Redesigning a Nanobody Against the CRISPR Protein Cmr5

Our target is Cmr5, a CRISPR type III-B/RAMP module-associated protein from Methanomicrobiales. The sequence shown may be one domain of it.

Target sequence: MPKNNVLTRNQVRAKIAYNLVSSPEAKGDKDYPKLAKKFPALVHTCGLAQAIAFVRAKEGDTGTVYLNHLSSVMGRSRNDLEERSHSALLPEYQRLSLEAIESASWIKRYAEALLKESEP

The binder is a nanobody of 121 residues, and this is where it starts.

Starting binder sequence: QVQLVESGGGLVQPGGSLRLSCAASGITLGAYDAGWYRQAPGKQRELVARSLIVGPTEYADSVKGRFTISRDNDKSTVYLQMNSLKPEDTAVYYCNIERALSYDPDGANSWGQGTQVTVSS

Folding the sequences together gives this model.
């Protein structure tokens, strides 16, 4: 693949992340910014599969919205992201994890710029 | 599951205007390129207009200056404003969405059922 595709993907990812963080479902959910800000670190700390499992177990509707947004920025369906996080062999899993961290970082940046957190 | 529902078609006199709407459900439209295509009887489906997430808006030469595509990502709706309509614009108009970035080879590409536009005196 030409090197130009890497730059084009980052531009598209950034635009998608901006659109999704600006959406009513993100702006109308005061818990979304907290999740968006912590998810990249969660992947770093416990790995992609465990980070996704935590979100599914602990974050309720906010988690569903967030994972839909994350997968969209990654260019995948949410079902594909979740399936591959369980079943991918190590080389694909490592690439998937890097994609997830990069995509989650865009969402985090826009969440910090555009959204307010819930009150403690 | 993605569903696209077009509306706003009908019968109109030459020189008239129509506004087509495409309501999308089951997706976050802000991650999709969107477009309008049309098919007249006996002809192949052709691009009318495309709204890209990144990149310039695209129009068929035959509609430039007369048609305008727009979108409202928050309402998951794509629009086509059609002005100065001509009999040759008569066709079934289809809404299309495609994932703007697709890691999967198949990509996500969906079509509506179509809405009839007839321009006749």
């Amino acid at each position: 693949m030409p090197k130009n595709n890497v730059l084009t993907r980052n531009q598209v990812r950034a635009k998608i992340a901006y659109n999704l963080v600006s959406s009513p479902e993100a702006k109308g959910d005061k818990d979304y910014p907290k999740l968006a800000k912590k998810f990249p670190a969660l992947v770093h700390t416990c790995g992609l599969a465990q980070a996704i499992a935590f979100v599914r177990a602990k974050e309720g509707d906010t988690g569903t919205v967030y994972l839909n947004h994350l997968s969209s920025v990654m260019g995948r369906s949410r079902n594909d992201l979740e399936e591959r996080s369980h079943s991918a062999l190590l080389p694909e899993y490592q690439r998937l994890s890097l994609e997830a961290i990069e995509s989650a970082s865009w969402i985090k940046r826009y969440a910090e710029a555009l959204l307010k957190e819930s009150e403690p | 599951q993605v569903q696209l529902v077009e509306s706003g078609g009908g019968l109109v006199q030459p020189g008239g205007s129509l506004r087509l709407s495409c309501a999308a459900s089951g997706i976050t439209l802000g991650a999709y390129d969107a477009g309008w295509y049309r098919q007249a009887p006996g002809k192949q489906r052709e691009l009318v207009a495309r709204s890209l997430i990144v990149g310039p808006t695209e129009y068929a030469d035959s509609v430039k200056g007369r048609f305008t595509i727009s979108r409202d990502n928050d309402k998951s709706t794509v629009y086509l404003q059609m002005n100065s309509l001509k009999p040759e614009d008569t066709a079934v108009y289809y809404c299309n969405i495609e994932r703007a970035l697709s890691y999967d080879p198949d990509g996500a590409n969906s079509w509506g059922q179509g809405t009839q536009v007839t321009v006749s005196s």

Both chains are numbered sequentially as shown, so the nanobody numbers are not from an antibody scheme. Every structure here, and every judgement about binding, is computed from predicted models of the interface; nothing has been measured.

The site is mostly helical. One helical stretch of the target offers Arg9, Gln11, Val12, Arg13, Lys15, Ile16, Asn19 and Leu20, a mix of greasy and positively charged side chains. Beside it lie Asn68, His69 and Ser72, then a loop with Gly75, Arg76 and Ser77, with the acidic Asp80 and Glu99 nearby. In the starting model, binder CDR1 covers Ile16, Asn19 and Leu20, CDR2 rests on Val12 and Lys15, and CDR3 reaches Arg9, Arg13 and the Gly75 loop. Each design below changes the current lead, and only a design predicted to be better replaces it.

1. The first design carries G30F, A100F and Y103K. Together, these mutations are predicted to weaken binding badly, and the lead stays. In the lead, the backbone of binder Gly30 hydrogen-bonds to target Asn19, Ala100 grazes Val12, and Tyr103 pairs backbone to backbone with Gly75 while its ring lies on Arg76 and Glu99. The new model gives no trustworthy placement for the replacements. Crowding may contribute, since two small residues become large aromatic ones, but the three effects can't be separated.

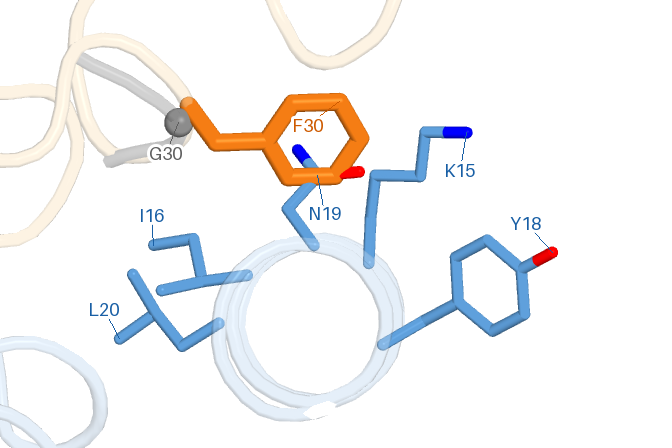
Binder mutation G30F laid onto the earlier pose, with the old side chain gray, the new one orange, and target residues including Asn19 and Leu20 blue. Only one of the repeated predictions is pictured each time, with dashes for its possible hydrogen bonds; the text follows the consensus of the predictions, so the two can differ.

2. Next come G30L and Y103H. If they are engineered into this binder, the target is predicted to find it a practically unchanged partner, so the current lead stays. Leu30 keeps the backbone hydrogen bond to Asn19 and adds contact with Asn19 and Leu20. His103 keeps its backbone pairing with Gly75 and its contact with Arg76, but loses Glu99. Elsewhere, binder Arg99 gains Arg76, while Thr28 loses Leu20 and Asp74 loses Pro24. These gains and losses may roughly cancel.

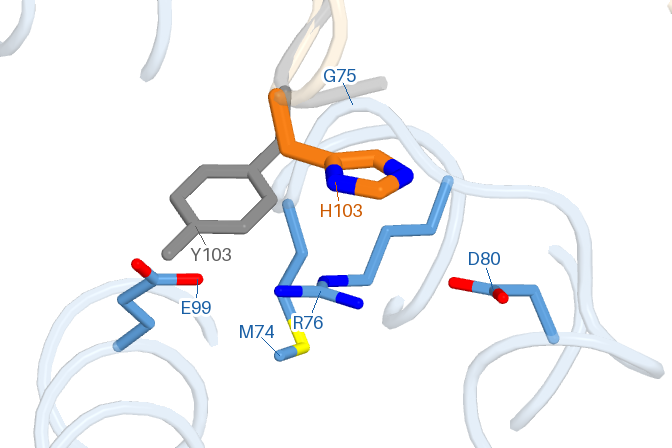
Binder mutation Y103H near target residues Gly75, Arg76 and Glu99.

3. This design has Y103E and D104S. What the pair does, basically, is boost predicted binding, and it becomes the current lead. Glu103 keeps the backbone pairing with Gly75 and the contact with Arg76, and adds a salt bridge to target Arg9. A negative side chain plausibly suits this positively charged patch, even with Glu99 close by. Ser104 sits lightly among Gly75, Arg76, Ser77 and Asp80, and the neighbouring binder Asp106 now hydrogen-bonds to Ser77, despite lying near the like-charged Asp80. Arg99 also gains contact with Arg76.

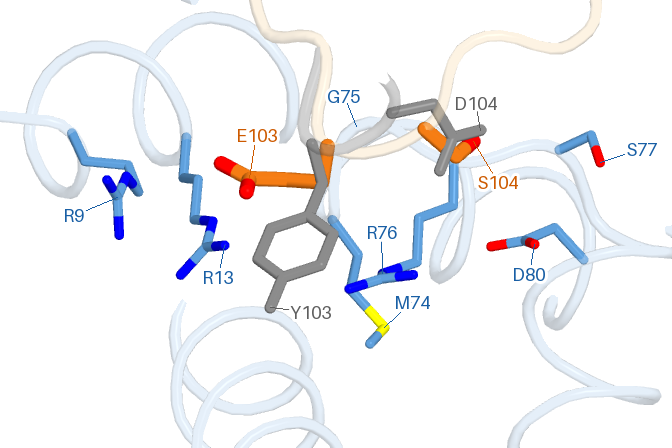
Binder mutations Y103E and D104S near target residues Arg9, Gly75, Arg76, Ser77 and Asp80.

4. Now A31W and D106G. Given these, the variant is expected to fall far short of the current lead in binding the target, so it is dropped. Ala31 in CDR1 sits lightly against Ile16 and Ser72, and Asp106 in CDR3 holds Ser77. The prediction can't place either new residue reliably. Glycine has no side chain with which to replace aspartate's hydrogen bond, which may be part of the loss; the tryptophan's share is unknown.

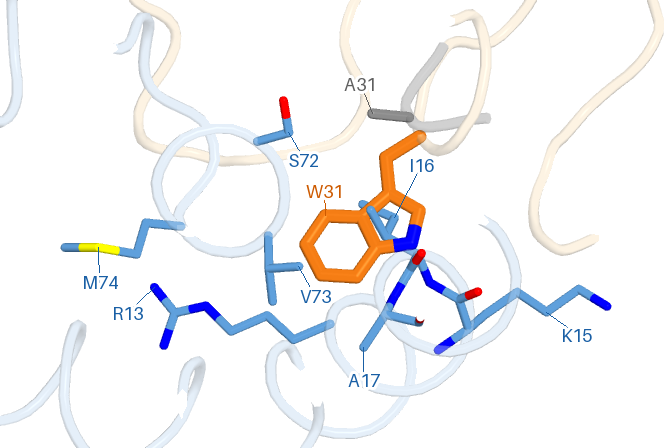
Binder mutation A31W laid onto the earlier pose, near target residues Ile16 and Ser72.

5. Here we try A100P, L101I and S104A. The combination is predicted to weaken binding severely, and the lead is kept. Before the change, Ala100 brushes Ile16, Leu101 lies against Arg9, Arg13 and Gly75, and Ser104 lightly meets the loop and Asp80. Afterwards, no reliable arrangement emerges. Proline is stiffer than alanine and may disturb CDR3, but nothing here isolates it from its two companions.

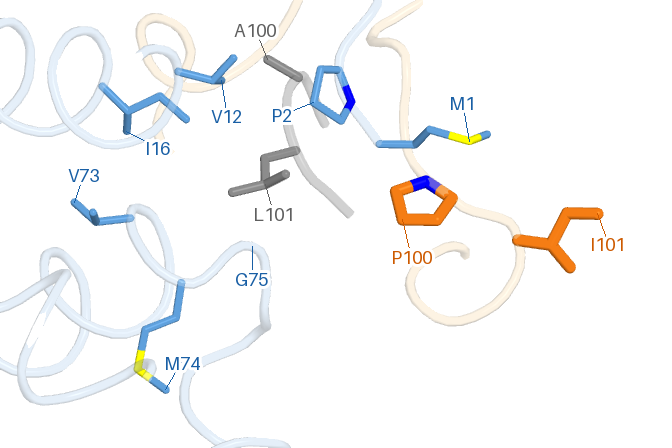
Binder mutations L101I and A100P laid onto the earlier pose, near target residues Val12, Ile16 and Gly75.

6. The next set is A100V, S104D and N109S. If it is engineered into this binder, the target is predicted to find it a much looser partner; the lead doesn't move. Val100 gains contact with Ile16, and Leu101 gains Val12. But Asp104 now sits near Asp80, where two negative charges should repel, and Asp106 loses its hydrogen bond to Ser77. Residue 109 has no steady target contact either way.

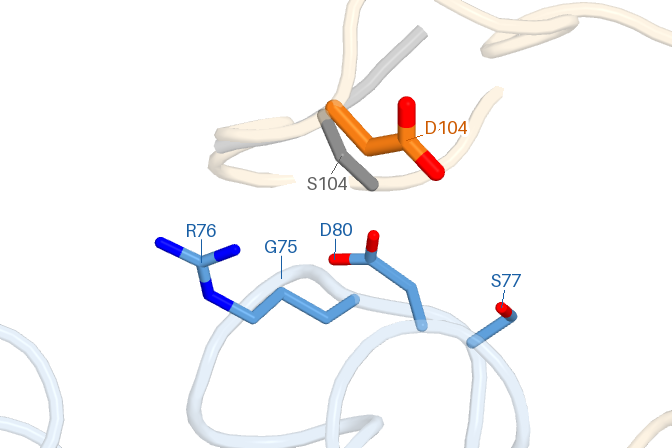
Binder mutation S104D near target residues Gly75, Arg76, Ser77 and Asp80.

7. Consider R50P, S102L and D106N. What they do, basically, is sharply reduce predicted binding, so the previous lead survives. Position 50 has no steady contact before or after, and position 102 only grazes Gly75 in both models. Asn106, though, loses the Ser77 hydrogen bond that Asp106 made. The whole binder also shifts on the target, so that lost bond can't be held solely responsible.

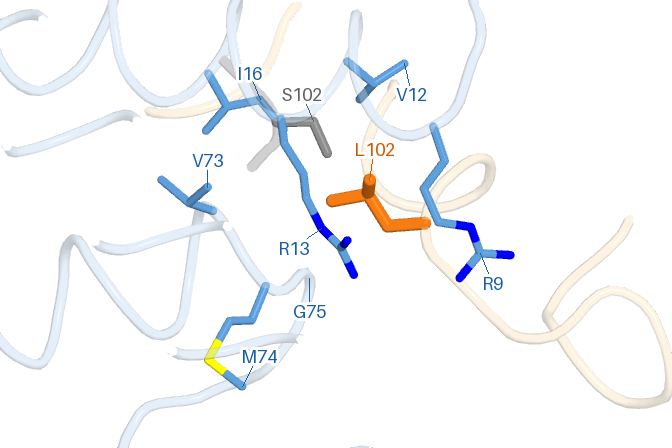
Binder mutation S102L, with the old binder laid onto the new pose, near target residues Arg13, Ile16 and Gly75.

8. This one combines R99K, S102E and D106W. Given these mutations, the variant is expected to fall far short of the running best in binding the target, and the lead stands. Arg99 lies firmly on Gly75 and Arg76; Lys99 makes only light contact there and with Ser77. Glu102 loses the faint touch on Gly75. Trp106 covers Asp80 but gives up the hydrogen bond to Ser77, a polar link that its bulk may not repay.

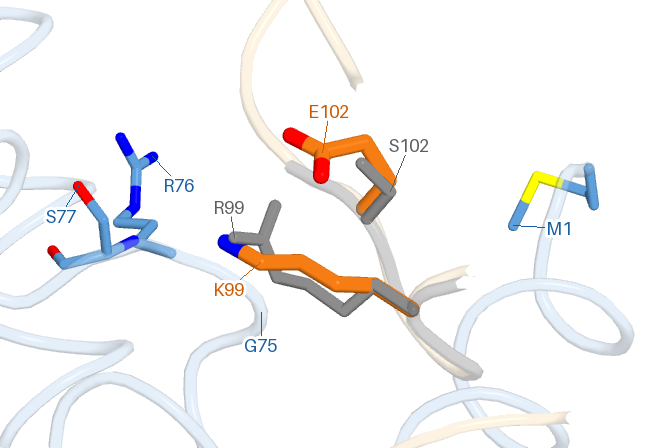
Binder mutations R99K and S102E near target residues Gly75, Arg76 and Ser77.

9. Now A31G, L52I and A100L. Together they are predicted to weaken binding greatly, and the lead is unchanged. Ala31 and Ala100 each make light contact with Ile16, with Ser72 also near residue 31, while Leu52 has no steady target contact. The model offers no dependable placement for the new side chains. The contacts don't explain so large a drop.

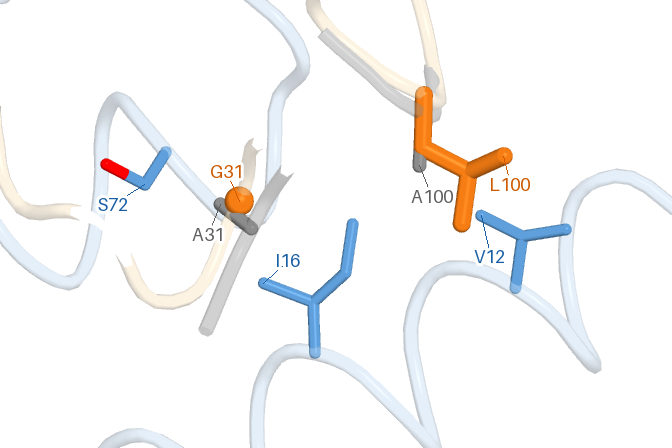
Binder mutations A31G and A100L near target residues Val12, Ile16 and Ser72.

10. Next, D33G with R99K. If the two are engineered into this binder, the target is predicted to find it a far looser partner, so we return to the lead. Asp33 in CDR1 only skims target Lys3, while Arg99 sits on Gly75 and Arg76. The new placement is too uncertain to read. Lysine keeps the positive charge at 99, so charge alone doesn't account for the result.

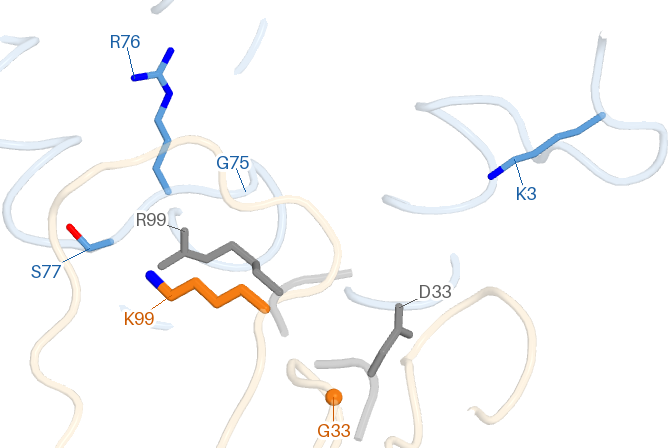
Binder mutations R99K and D33G near target residues Lys3, Gly75 and Arg76.

11. This design pairs G30W with D106T. What it does, basically, is reduce predicted binding by a wide margin; the lead holds. The two positions serve opposite ends of the interface: the Gly30 backbone bonds to Asn19, and Asp106 bonds to Ser77. Neither contact can be confirmed in the new model. Tryptophan is far bulkier than glycine and may crowd CDR1, though threonine at 106 could matter just as much.

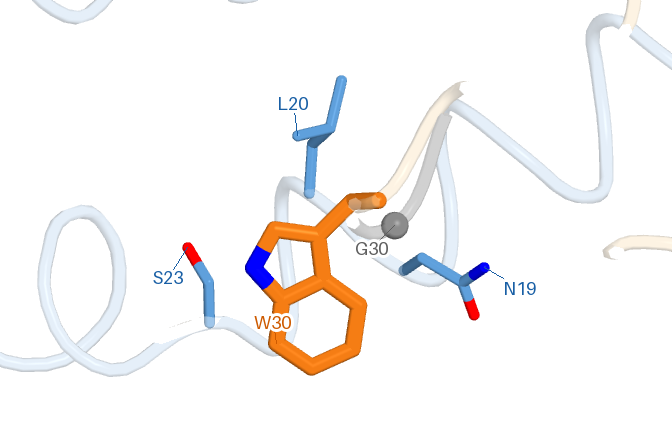
Binder mutation G30W near target residues Asn19, Leu20 and Ser23.

12. Here are A31G, L52I and D106S. Given this trio, the variant is expected to fall far short of the current lead in binding the target, and it isn't carried forward. Gly31 still lightly touches Ile16 and Ser72, and now Leu20. Residue 52 remains without steady contact, while Ile53 swaps Lys15 for Ile16. The clearest loss is at 106, where the hydrogen bond to Ser77 disappears; serine is shorter than aspartate and may not reach.

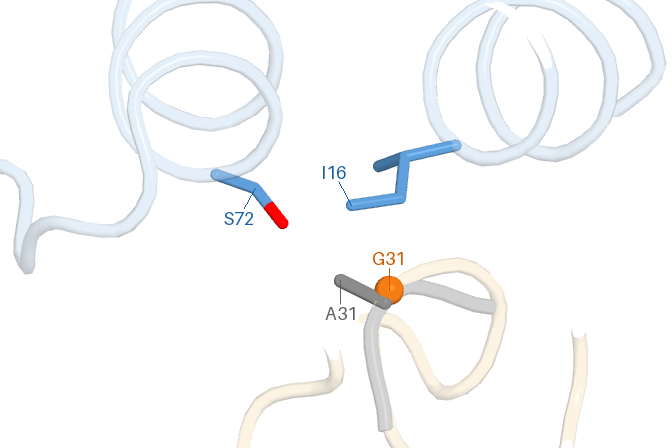
Binder mutation A31G near target residues Ile16 and Ser72.

13. We turn to A31I, R99V and S104R. The set is predicted to weaken binding heavily, leaving the lead in place. It alters the light contact of Ala31 with Ile16 and Ser72, the firm contact of Arg99 with Gly75 and Arg76, and the small Ser104 beside the same loop. No clear pose follows. Arg104 would bring extra positive charge close to Arg76, a possible problem, although Asp80 is also nearby.

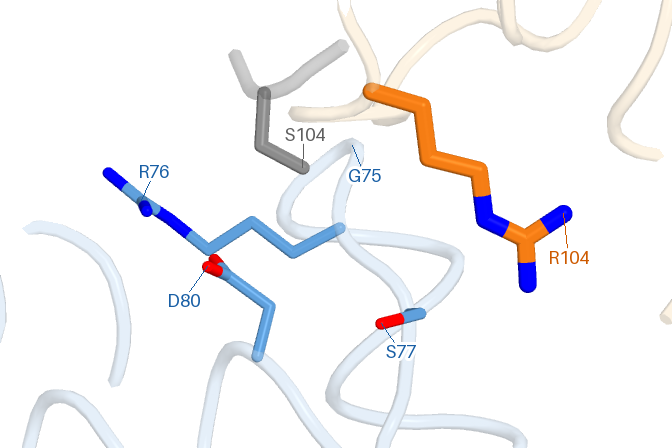
Binder mutation S104R laid onto the earlier pose, near target residues Arg76, Ser77 and Asp80.

14. The mutations now are G30I and R50H. If they are engineered into this binder, the target is predicted to find it a much looser partner, and the lead remains. Ile30 touches Asn19 and Leu20 but loses the backbone hydrogen bond to Asn19. His50 gains Pro2, and the Arg99 side chain gains a hydrogen bond to the Gly75 backbone. Against that, Ile53 loses Lys15 and Asp74 loses Pro24. The added greasy contact at 30 may not offset the lost polar one.

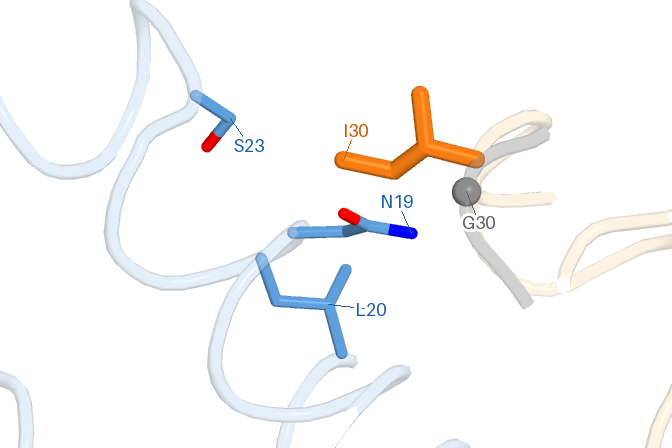
Binder mutation G30I near target residues Asn19, Leu20 and Ser23.

15. This design has D33L and L101F. What the pair does, basically, is cut predicted binding steeply, so the lead stays. Leu33 exchanges a light touch on Lys3 for one on Met1. Phe101 keeps Arg9, Arg13 and Gly75 and even adds Val12, while Ala31 gains Leu20. On contacts alone this looks respectable, so they don't explain the loss.

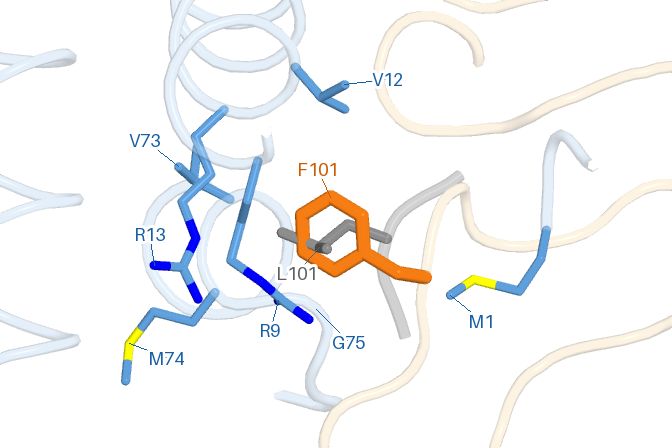
Binder mutation L101F near target residues Arg9, Val12, Arg13 and Gly75.

16. Next are T28N, I53V and L101I. Given these, the variant is expected to surpass the running best in binding the target, and it becomes the current lead. Asn28 keeps Leu20 and adds a hydrogen bond to Glu25. Val53 retains Lys15. Ile101 holds Arg9 and Arg13, gains Val12 and gives up its firm contact with Gly75. Glu103, itself unchanged, adds a salt bridge to Arg13. Extra polar and charged pairing may help, but the three mutations share the credit.

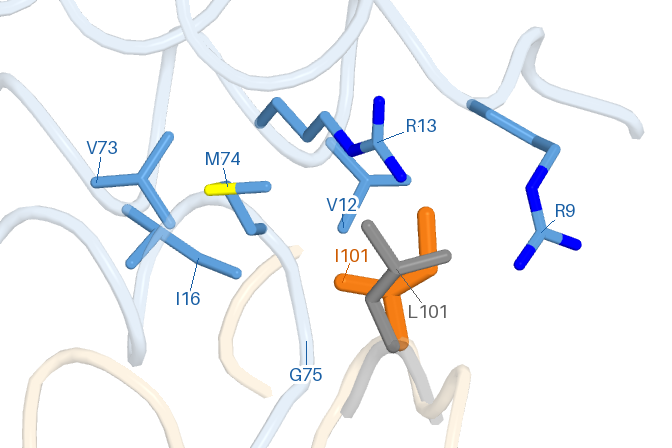
Binder mutation L101I near target residues Arg9, Val12, Arg13 and Gly75.

17. From that new lead, we try D33E, V54Q and S104R. Together they are predicted to weaken binding drastically, and the lead is retained. Asp33 now has no steady target contact, Val54 lies on Leu7 and Lys15, and Ser104 rests on Asp80. The altered version yields no convincing pose. Glutamine is more polar than valine and may suit Leu7 less well, but the other two changes cloud the picture.

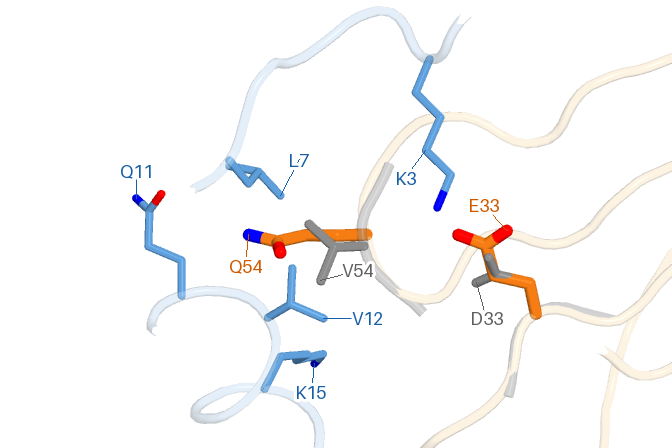
Binder mutations V54Q and D33E laid onto the earlier pose, near target residues Lys3, Leu7 and Lys15.

18. Now N28L, V54L and N109E. If they are engineered into this binder, the target is predicted to find it a tighter partner, and this design takes the lead. Leu28 loses the hydrogen bond to Glu25 but keeps Leu20 and spreads onto Asn68 and His69. Leu54 trades Leu7 and Lys15 for Gln11 and Val12. Larger greasy side chains may help here. Residue 109 has no steady target contact in either model, so its role is unclear.

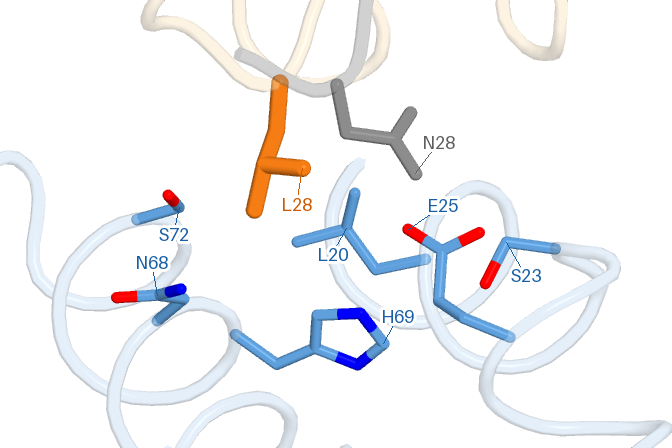
Binder mutation N28L near target residues Leu20, Glu25, Asn68 and His69.

That last design is the overall best, predicted to bind far better than the starting nanobody. It carries T28L, I53V, V54L, L101I, Y103E, D104S and N109E.

Final binder sequence: QVQLVESGGGLVQPGGSLRLSCAASGILLGAYDAGWYRQAPGKQRELVARSLVLGPTEYADSVKGRFTISRDNDKSTVYLQMNSLKPEDTAVYYCNIERAISESPDGAESWGQGTQVTVSS

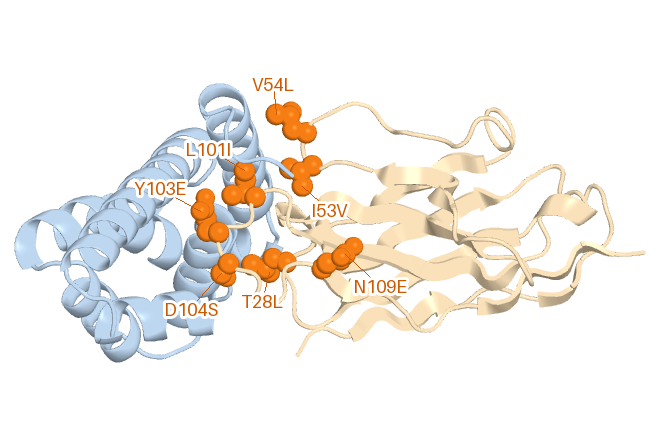
The whole final complex, with the target pale blue, the binder pale orange, and side chains that differ from the start shown as orange spheres.

So what does this target want from a binder? The predictions favor acidity at 103, where Glu103 bridges Arg9 and Arg13 and keeps its backbone pairing with Gly75. They favor medium-sized greasy residues at 28, 53, 54 and 101: leucine over Leu20, Asn68 and His69; valine on Lys15; leucine on Gln11 and Val12; isoleucine across Arg9, Val12, Arg13 and Ile16. At 101, isoleucine appears in both a losing and a winning set, so its partners matter.

Keep Asp106 for its hydrogen bond to Ser77: all five replacements come with large predicted losses, though never alone. Arg99, on Gly75 and Arg76, looks similarly worth keeping. Ser104 suits its tight spot near Asp80; aspartate, arginine and alanine there all appear in losing sets. Keep Gly30 and Ala31 small as the cautious choice, although leucine at 30 is tolerated alongside Y103H. Leave Ala100 and Asp33 alone too, since every set that changes them loses badly, even where contacts don't say why. Above all, be wary of judging by contact alone: several designs gain contacts and are still predicted to bind much worse.